# Nanobody design against a putative Sphingomonadaceae peroxiredoxin

Target, a putative peroxiredoxin: MRGLTIVVADVTPERFRTALSLATATAALGARTRIFLQGEAVTLIRPPITAPNDPAHKEAGLPTLAAHYGEALALGVRFTLCQSGLALTGTQPSDYDPETDYAGMISVLAGLGEDRLVIA

Starting binder, a 118-residue nanobody: EVQLVESGGGLVQPGGSLRLSCAASGYTLSSFAVGWYRQAPGKGREFVAAILTSGSTYYADSVKGRFTISRDNSKNTVYLQMNSLRAEDTAVYYCAAYNYDSGGGNYWGQGTQVTVSS

The site was a largely nonpolar helical surface on the target (A28, A66, Y69, G70, L73, A74, L75), with polar groups at T64, E71, D97 and E99. The binder's CDR3 met it through Y98, Y100, D101 and N106, and its CDR2 through L52 and Y58. Framework residues Y37, F47 and W108 also made contact, and R45 lay near the like-charged target R78. Numbering runs sequentially along each chain, not by an antibody scheme.

All structures and effects on binding here are a model's predictions, and none was measured. Each round modified the current lead, initially the starting binder. Replacements always refer to the binder.

## Round 1

The replacements were A to I at position 33, Y to L at position 98 and Y to R at position 100. A33 grazed target G70, E71 and A74. Y98 lay against target G70, L73 and A74 and hydrogen-bonded to E99, while Y100 covered A66, Y69, G70 and L73 and bonded to D97.

The combination was predicted to be severely damaging. No reliable binding mode emerged, possibly because both rings had left the helical surface.

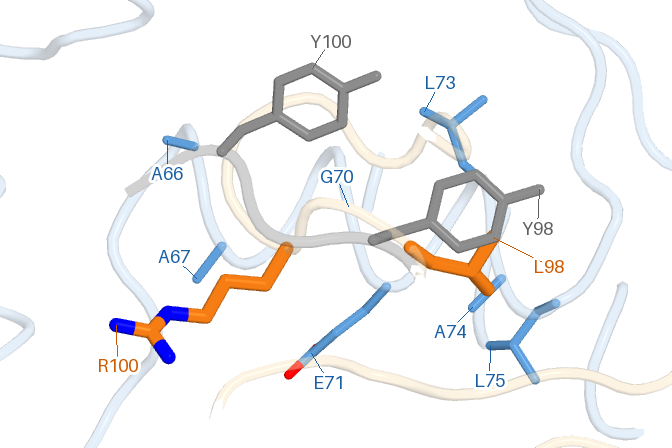
Y to R at position 100 and Y to L at position 98, overlaid on the lead's pose near target G70, L73 and A74, with old side chains gray, new ones orange and target residues blue. Only one of the repeated predictions is pictured each time, with dashes for its possible hydrogen bonds; the text goes by what most predictions agree on, which may be fewer bonds.

## Round 2

This variant had A to L at position 50, D to H at position 101 and N to M at position 106. A50 lightly touched target A74 and L75, while D101 and N106 hydrogen-bonded to target T64 and D97, respectively.

Affinity was expected to fall sharply, and the binder could not be placed with confidence. Crowding at 50 or the loss of polar contacts could have been responsible.

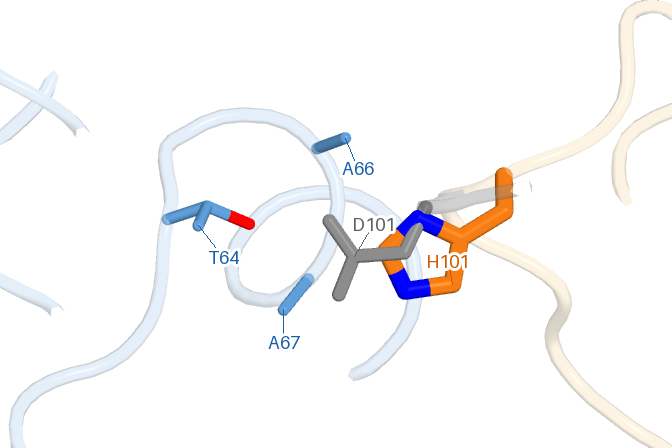
D to H at position 101, overlaid on the lead's pose near target T64, A66 and A67.

## Round 3

Three replacements came together: L to I at position 52, T to A at position 53 and N to D at position 106. L52 rested on target E71, T53 brushed it, and N106 hydrogen-bonded to target D97.

Though modest chemically, the set was predicted to be highly damaging and gave no dependable pose. An acid facing target D97 may have been repelled, but its effect was not isolated.

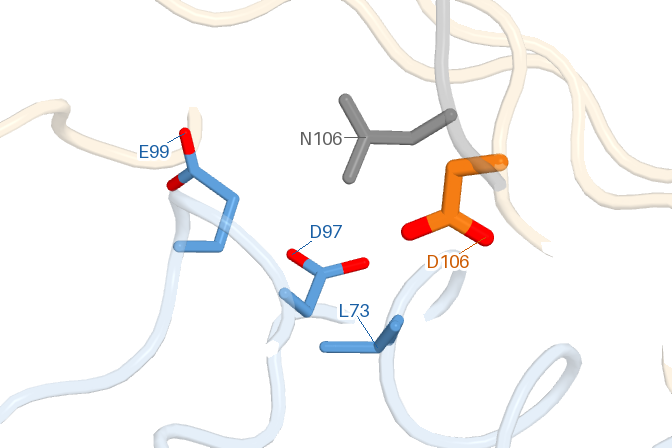
N to D at position 106, with target L73, D97 and E99.

## Round 4

The only replacement was D to E at position 101, where the aspartate hydrogen-bonded to target T64.

It was expected to enhance affinity, and the variant became the current lead. E101 kept the bond and also settled against target T64 and A67. The added packing may have helped, though it need not have required the longer side chain.

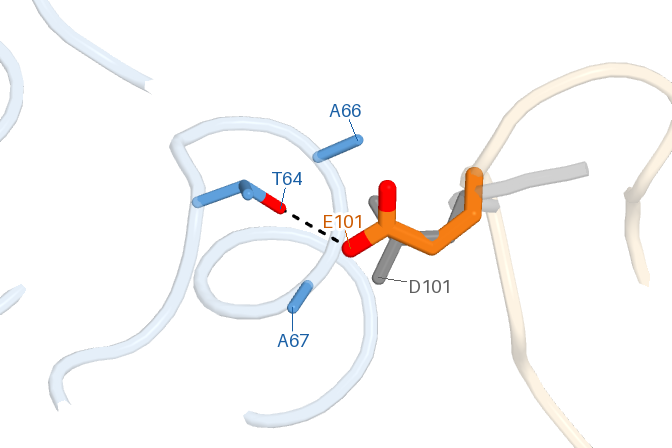
D to E at position 101, with target T64, A66 and A67.

## Round 5

Next came A to S at position 33, in CDR1. In the current lead, this alanine sat against target E71.

The prediction was a large reduction in affinity. S33 only skimmed target L73 and E99. Elsewhere, binder Y100 lost contact with target P47, E101 lost its packing on T64, and W108 lost its hydrogen bond to E99. A hydroxyl in place of a hydrogen may have been enough to unseat a close fit.

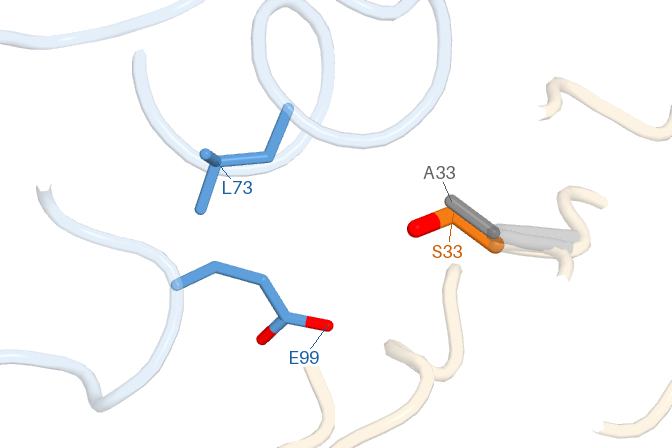
A to S at position 33, with target L73 and E99 and the lead overlaid on the variant's pose.

## Round 6

The variant combined Y to N at position 98, Y to R at position 100 and N to L at position 106. Y98 still contacted target G70, L73, A74 and E99, and Y100 now spanned P47, I49, A66, Y69 and L73. Both Y100 and N106 hydrogen-bonded to target D97.

This was predicted to be very damaging. The binder adopted another pose, with N98 and L106 on target L75. R100 formed a salt bridge with target E99 and bonded to the backbone of L73 and V77, but approached the positive R78. These contacts apparently could not make up for the original ones.

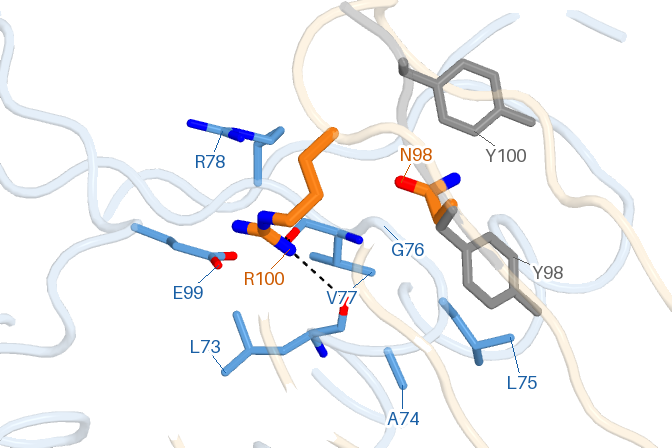
Y to R at position 100 and Y to N at position 98, with target L73, L75, R78 and E99 and the lead overlaid on the variant's pose.

## Round 7

The replacements were L to I at position 52, Y to V at position 98 and Y to L at position 100. L52 lay on target E71, and the tyrosines flanked L73, bonding to E99 and D97.

A steep drop in affinity was expected. The binder shifted, putting V98 on target A28, L100 on A25 and I52 faintly against L29. Hydrophobicity alone seemed insufficient to hold the original arrangement.

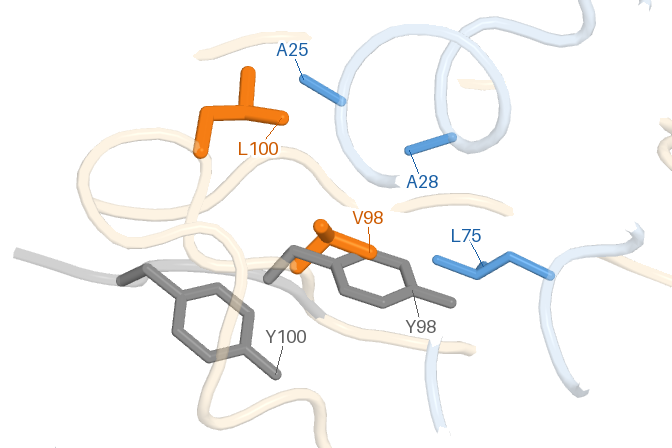
Y to L at position 100 and Y to V at position 98, with target A25, A28 and L75 and the lead overlaid on the variant's pose.

## Round 8

Y to I at position 100 was tested alone. The tyrosine stretched from target P47 and I49 across the helix and hydrogen-bonded to D97.

The replacement was predicted to be severely damaging, leaving no credible complex. Short, branched isoleucine probably could not cover the same surface, and it had no hydroxyl to offer target D97.

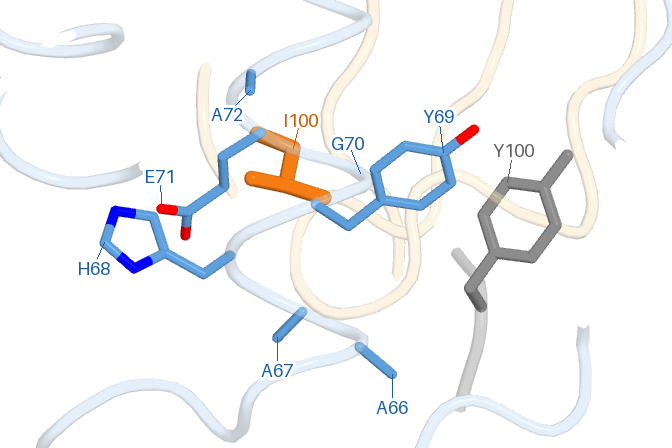
Y to I at position 100, overlaid on the lead's pose near target A66, Y69 and G70.

## Round 9

This round joined Y to F at position 98, Y to V at position 100 and E to S at position 101. The original residues bonded to target E99, D97 and T64, respectively, and all three packed against the site.

Together they were expected to reduce affinity greatly, and the docking became uncertain. Given round 8, valine at 100 might alone account for this, so little could be concluded about the others.

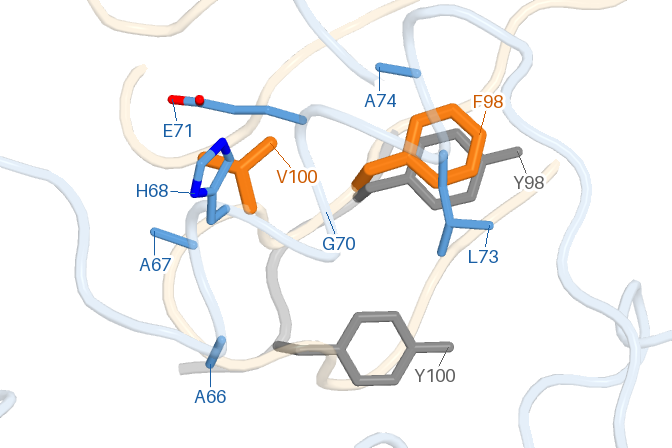
Y to F at position 98 and Y to V at position 100, overlaid on the lead's pose near target A66, G70, L73 and A74.

## Round 10

The replacement was Y to H at position 58, a CDR2 residue resting on target A28 and L75.

It was predicted to be tolerated, with affinity essentially unchanged, and the current lead kept its tyrosine. H58 touched the same two residues, suggesting that a smaller flat ring could serve this patch.

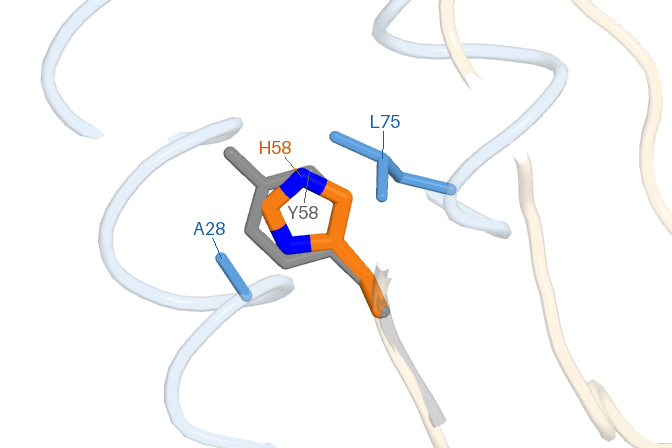
Y to H at position 58, with target A28 and L75.

## Round 11

The variant carried E to D at position 101, G to R at position 104 and N to T at position 106. E101 bonded to target T64 and packed on T64 and A67. G104 had no persistent target contact, and N106 bonded to target D97.

The set was predicted to be advantageous and became the current lead. D101 and T106 preserved their predecessors' contacts, so the packing at 101 did not need glutamate. R104 made no lasting contact. Binder A50 gained packing on target A74, while A33 eased off E71 and Y98 let go of E99.

These contacts did not clearly explain the gain. Replacing glycine may have stiffened the loop, or the positive charge may have suited the site's acids, but no replacement could be credited individually.

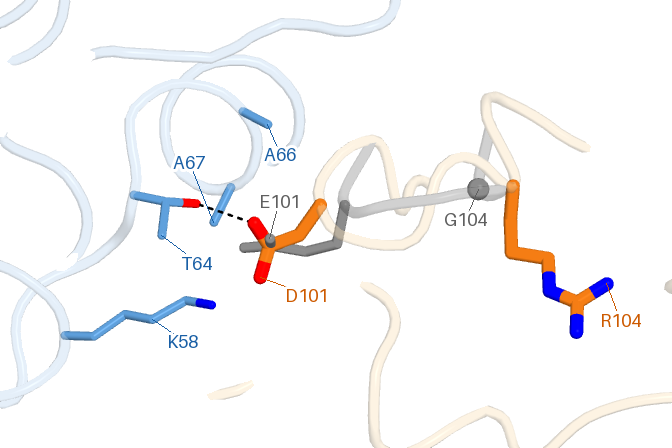
E to D at position 101 and G to R at position 104, with target K58, T64, A66 and A67.

## Round 12

The replacements were A to P at position 33, L to R at position 52 and Y to F at position 98. A33 grazed target G70, E71 and A74, L52 leaned on E71, and Y98 covered G70, L73 and A74.

Predicted affinity fell heavily, and no convincing pose remained. Proline may have distorted the binder's backbone, and any attraction between R52 and target E71 did not rescue the combination.

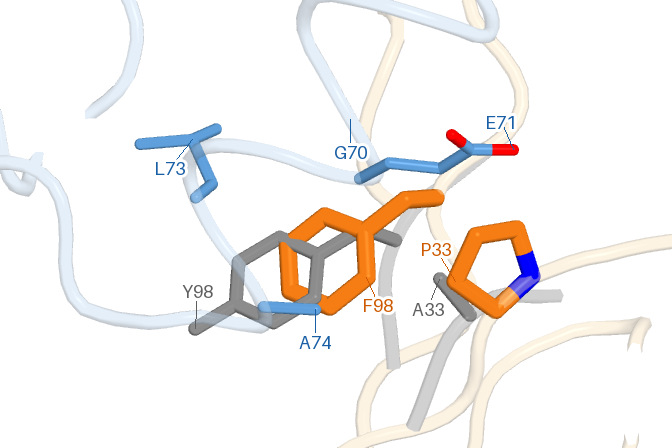
Y to F at position 98 and A to P at position 33, with target G70, E71, L73 and A74.

## Round 13

This variant had G to I at position 35, Y to A at position 100 and D to Y at position 101. G35 just reached target A74, Y100 filled the area around Y69 and bonded to D97, and D101 engaged T64 and A67.

The result was predicted to be highly damaging, with no trustworthy placement. Losing the ring at 100 was a likely cause, perhaps compounded by bulk at 35.

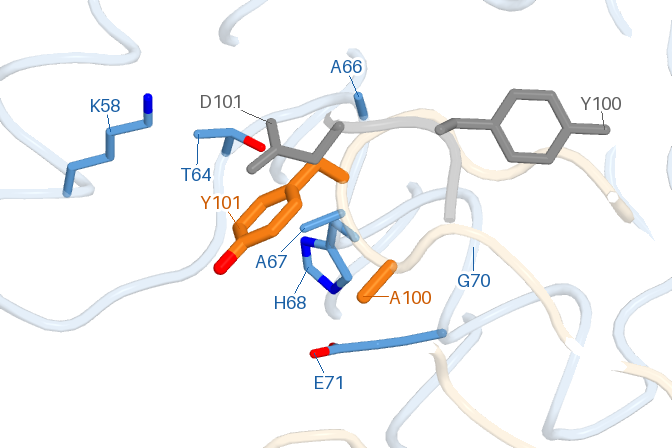
Y to A at position 100 and D to Y at position 101, overlaid on the lead's pose near target T64, A66, A67 and G70.

## Round 14

Y to W at position 58 altered the ring lying on target A28 and L75.

This was expected to reduce affinity. W58 kept both partners, so the contacts offered no clear explanation. The larger indole may have fitted less comfortably than tyrosine or histidine.

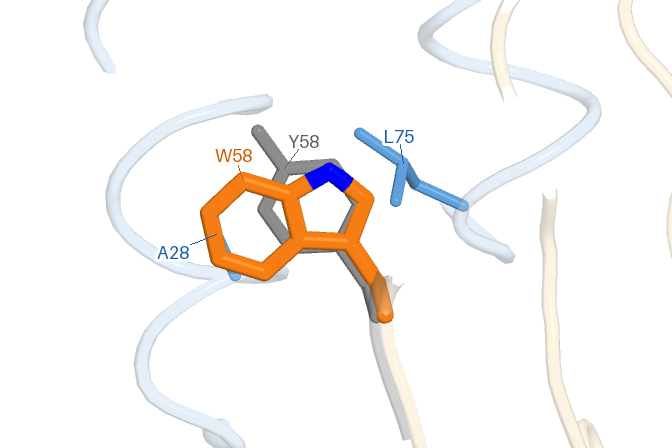
Y to W at position 58, with target A28 and L75.

## Round 15

The replacement was S to E at position 102, where the serine made no consistent contact with the target.

It was predicted to be strongly damaging. E102 also stayed clear of the target, and binder Y37 gained a hydrogen bond to the backbone of target L73. The contacts did not explain the loss, although an altered loop shape or extra negative charge near an acidic site might.

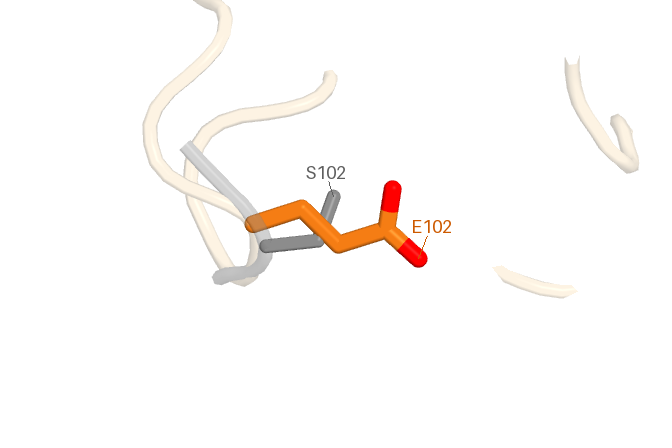
S to E at position 102, with no target residue near enough to be drawn.

## Round 16

A to I at position 50 changed a CDR2 residue that sat against target A74.

A major loss of affinity was expected, and the model found no secure binding mode. There was probably too little room for a branched side chain against the helix, consistent with the leucine variant in round 2.

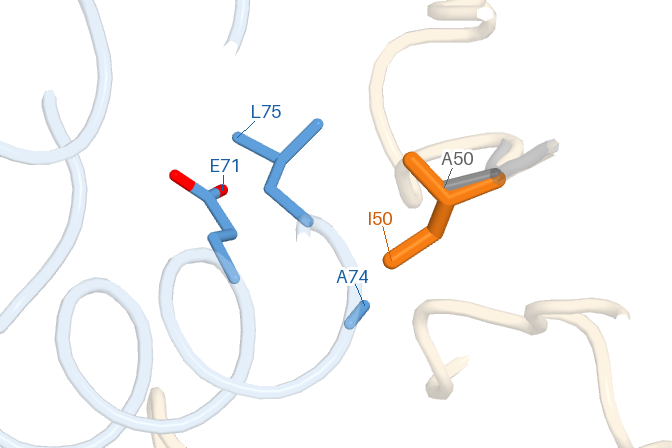
A to I at position 50, overlaid on the lead's pose near target E71, A74 and L75.

## Round 17

The variant combined A to Y at position 33, Y to T at position 58 and Y to F at position 100. A33 lightly contacted target G70, E71 and A74, Y58 lay on A28 and L75, and Y100 packed around Y69 and bonded to D97.

This was predicted to be very damaging and yielded no reliable complex. Crowding at 33, the missing ring at 58 and the missing hydroxyl at 100 were all plausible causes.

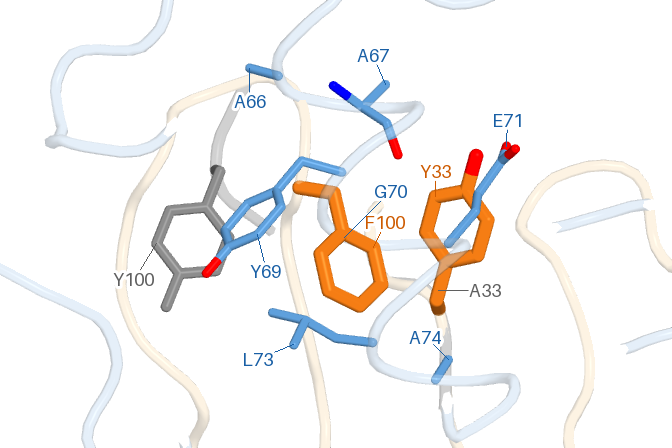
Y to F at position 100 and A to Y at position 33, overlaid on the lead's pose near target Y69, G70, E71 and A74.

## Round 18

The replacement was Y to D at position 58, whose ring covered target A28 and L75.

It was expected to reduce affinity drastically, and the binder's position became uncertain. Unlike the three rings tried here, aspartate offered little packing surface and presumably put a charge against a nonpolar patch.

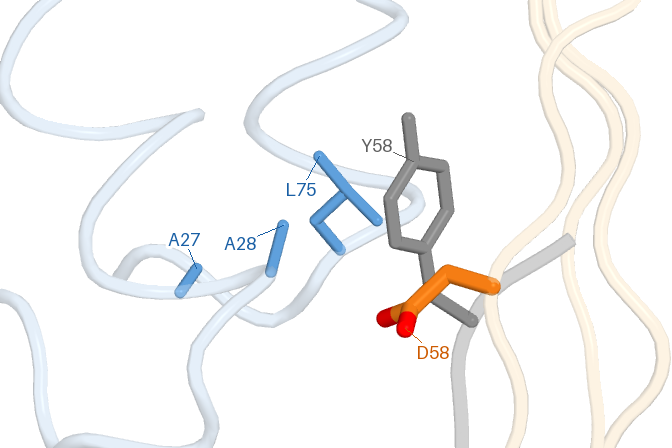
Y to D at position 58, with target A27, A28 and L75.

## What the predictions favored

The best design was the lead from round 11: EVQLVESGGGLVQPGGSLRLSCAASGYTLSSFAVGWYRQAPGKGREFVAAILTSGSTYYADSVKGRFTISRDNSKNTVYLQMNSLRAEDTAVYYCAAYNYDSGRGTYWGQGTQVTVSS

It differed from the start by G to R at position 104 and N to T at position 106, since position 101 had returned to D. Its interface was modelled with confidence, and it was predicted to be a large improvement on the starting binder.

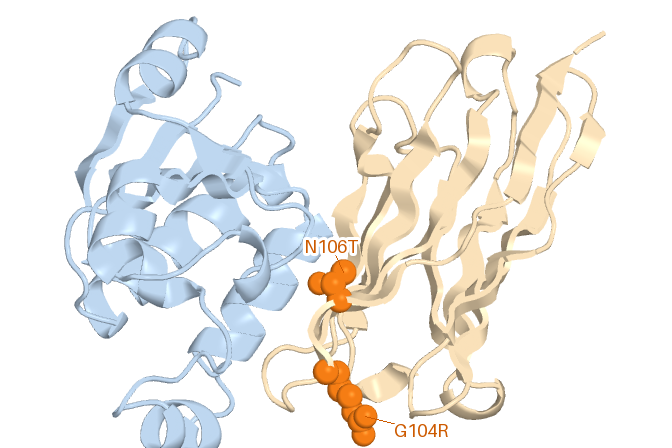
The final complex, with the target pale blue, the binder pale orange and side chains that differ from the start as orange spheres.

The predictions favored aromatic rings on this target's nonpolar surface. Binder Y100 had the broadest role, contacting target P47, I49, A66, Y69 and L73 and hydrogen-bonding to D97. Binder Y98 covered target G70, L73 and A74, though it was never replaced alone. Position 58 suited Y or H against target A28 and L75.

Around the rings, the favored designs had D or E at 101 bonding to target T64, T or N at 106 bonding to D97, and L52 resting on E71. R104 arrived together with T106, and its own role stayed unresolved. The framework also contributed: in the best design, binder Y37 bonded to the backbone of target A74, F47 lay on L75, W108 lay on E99, and R45 formed a salt bridge with E99.

Close to the helix, the predictions favored keeping alanine at binder positions 33 and 50. They argued against serine at 33, branched bulk at 50, tryptophan and especially aspartate at 58, giving up the tyrosine at 100, and glutamate at 102, even though that position made no steady contact with the target.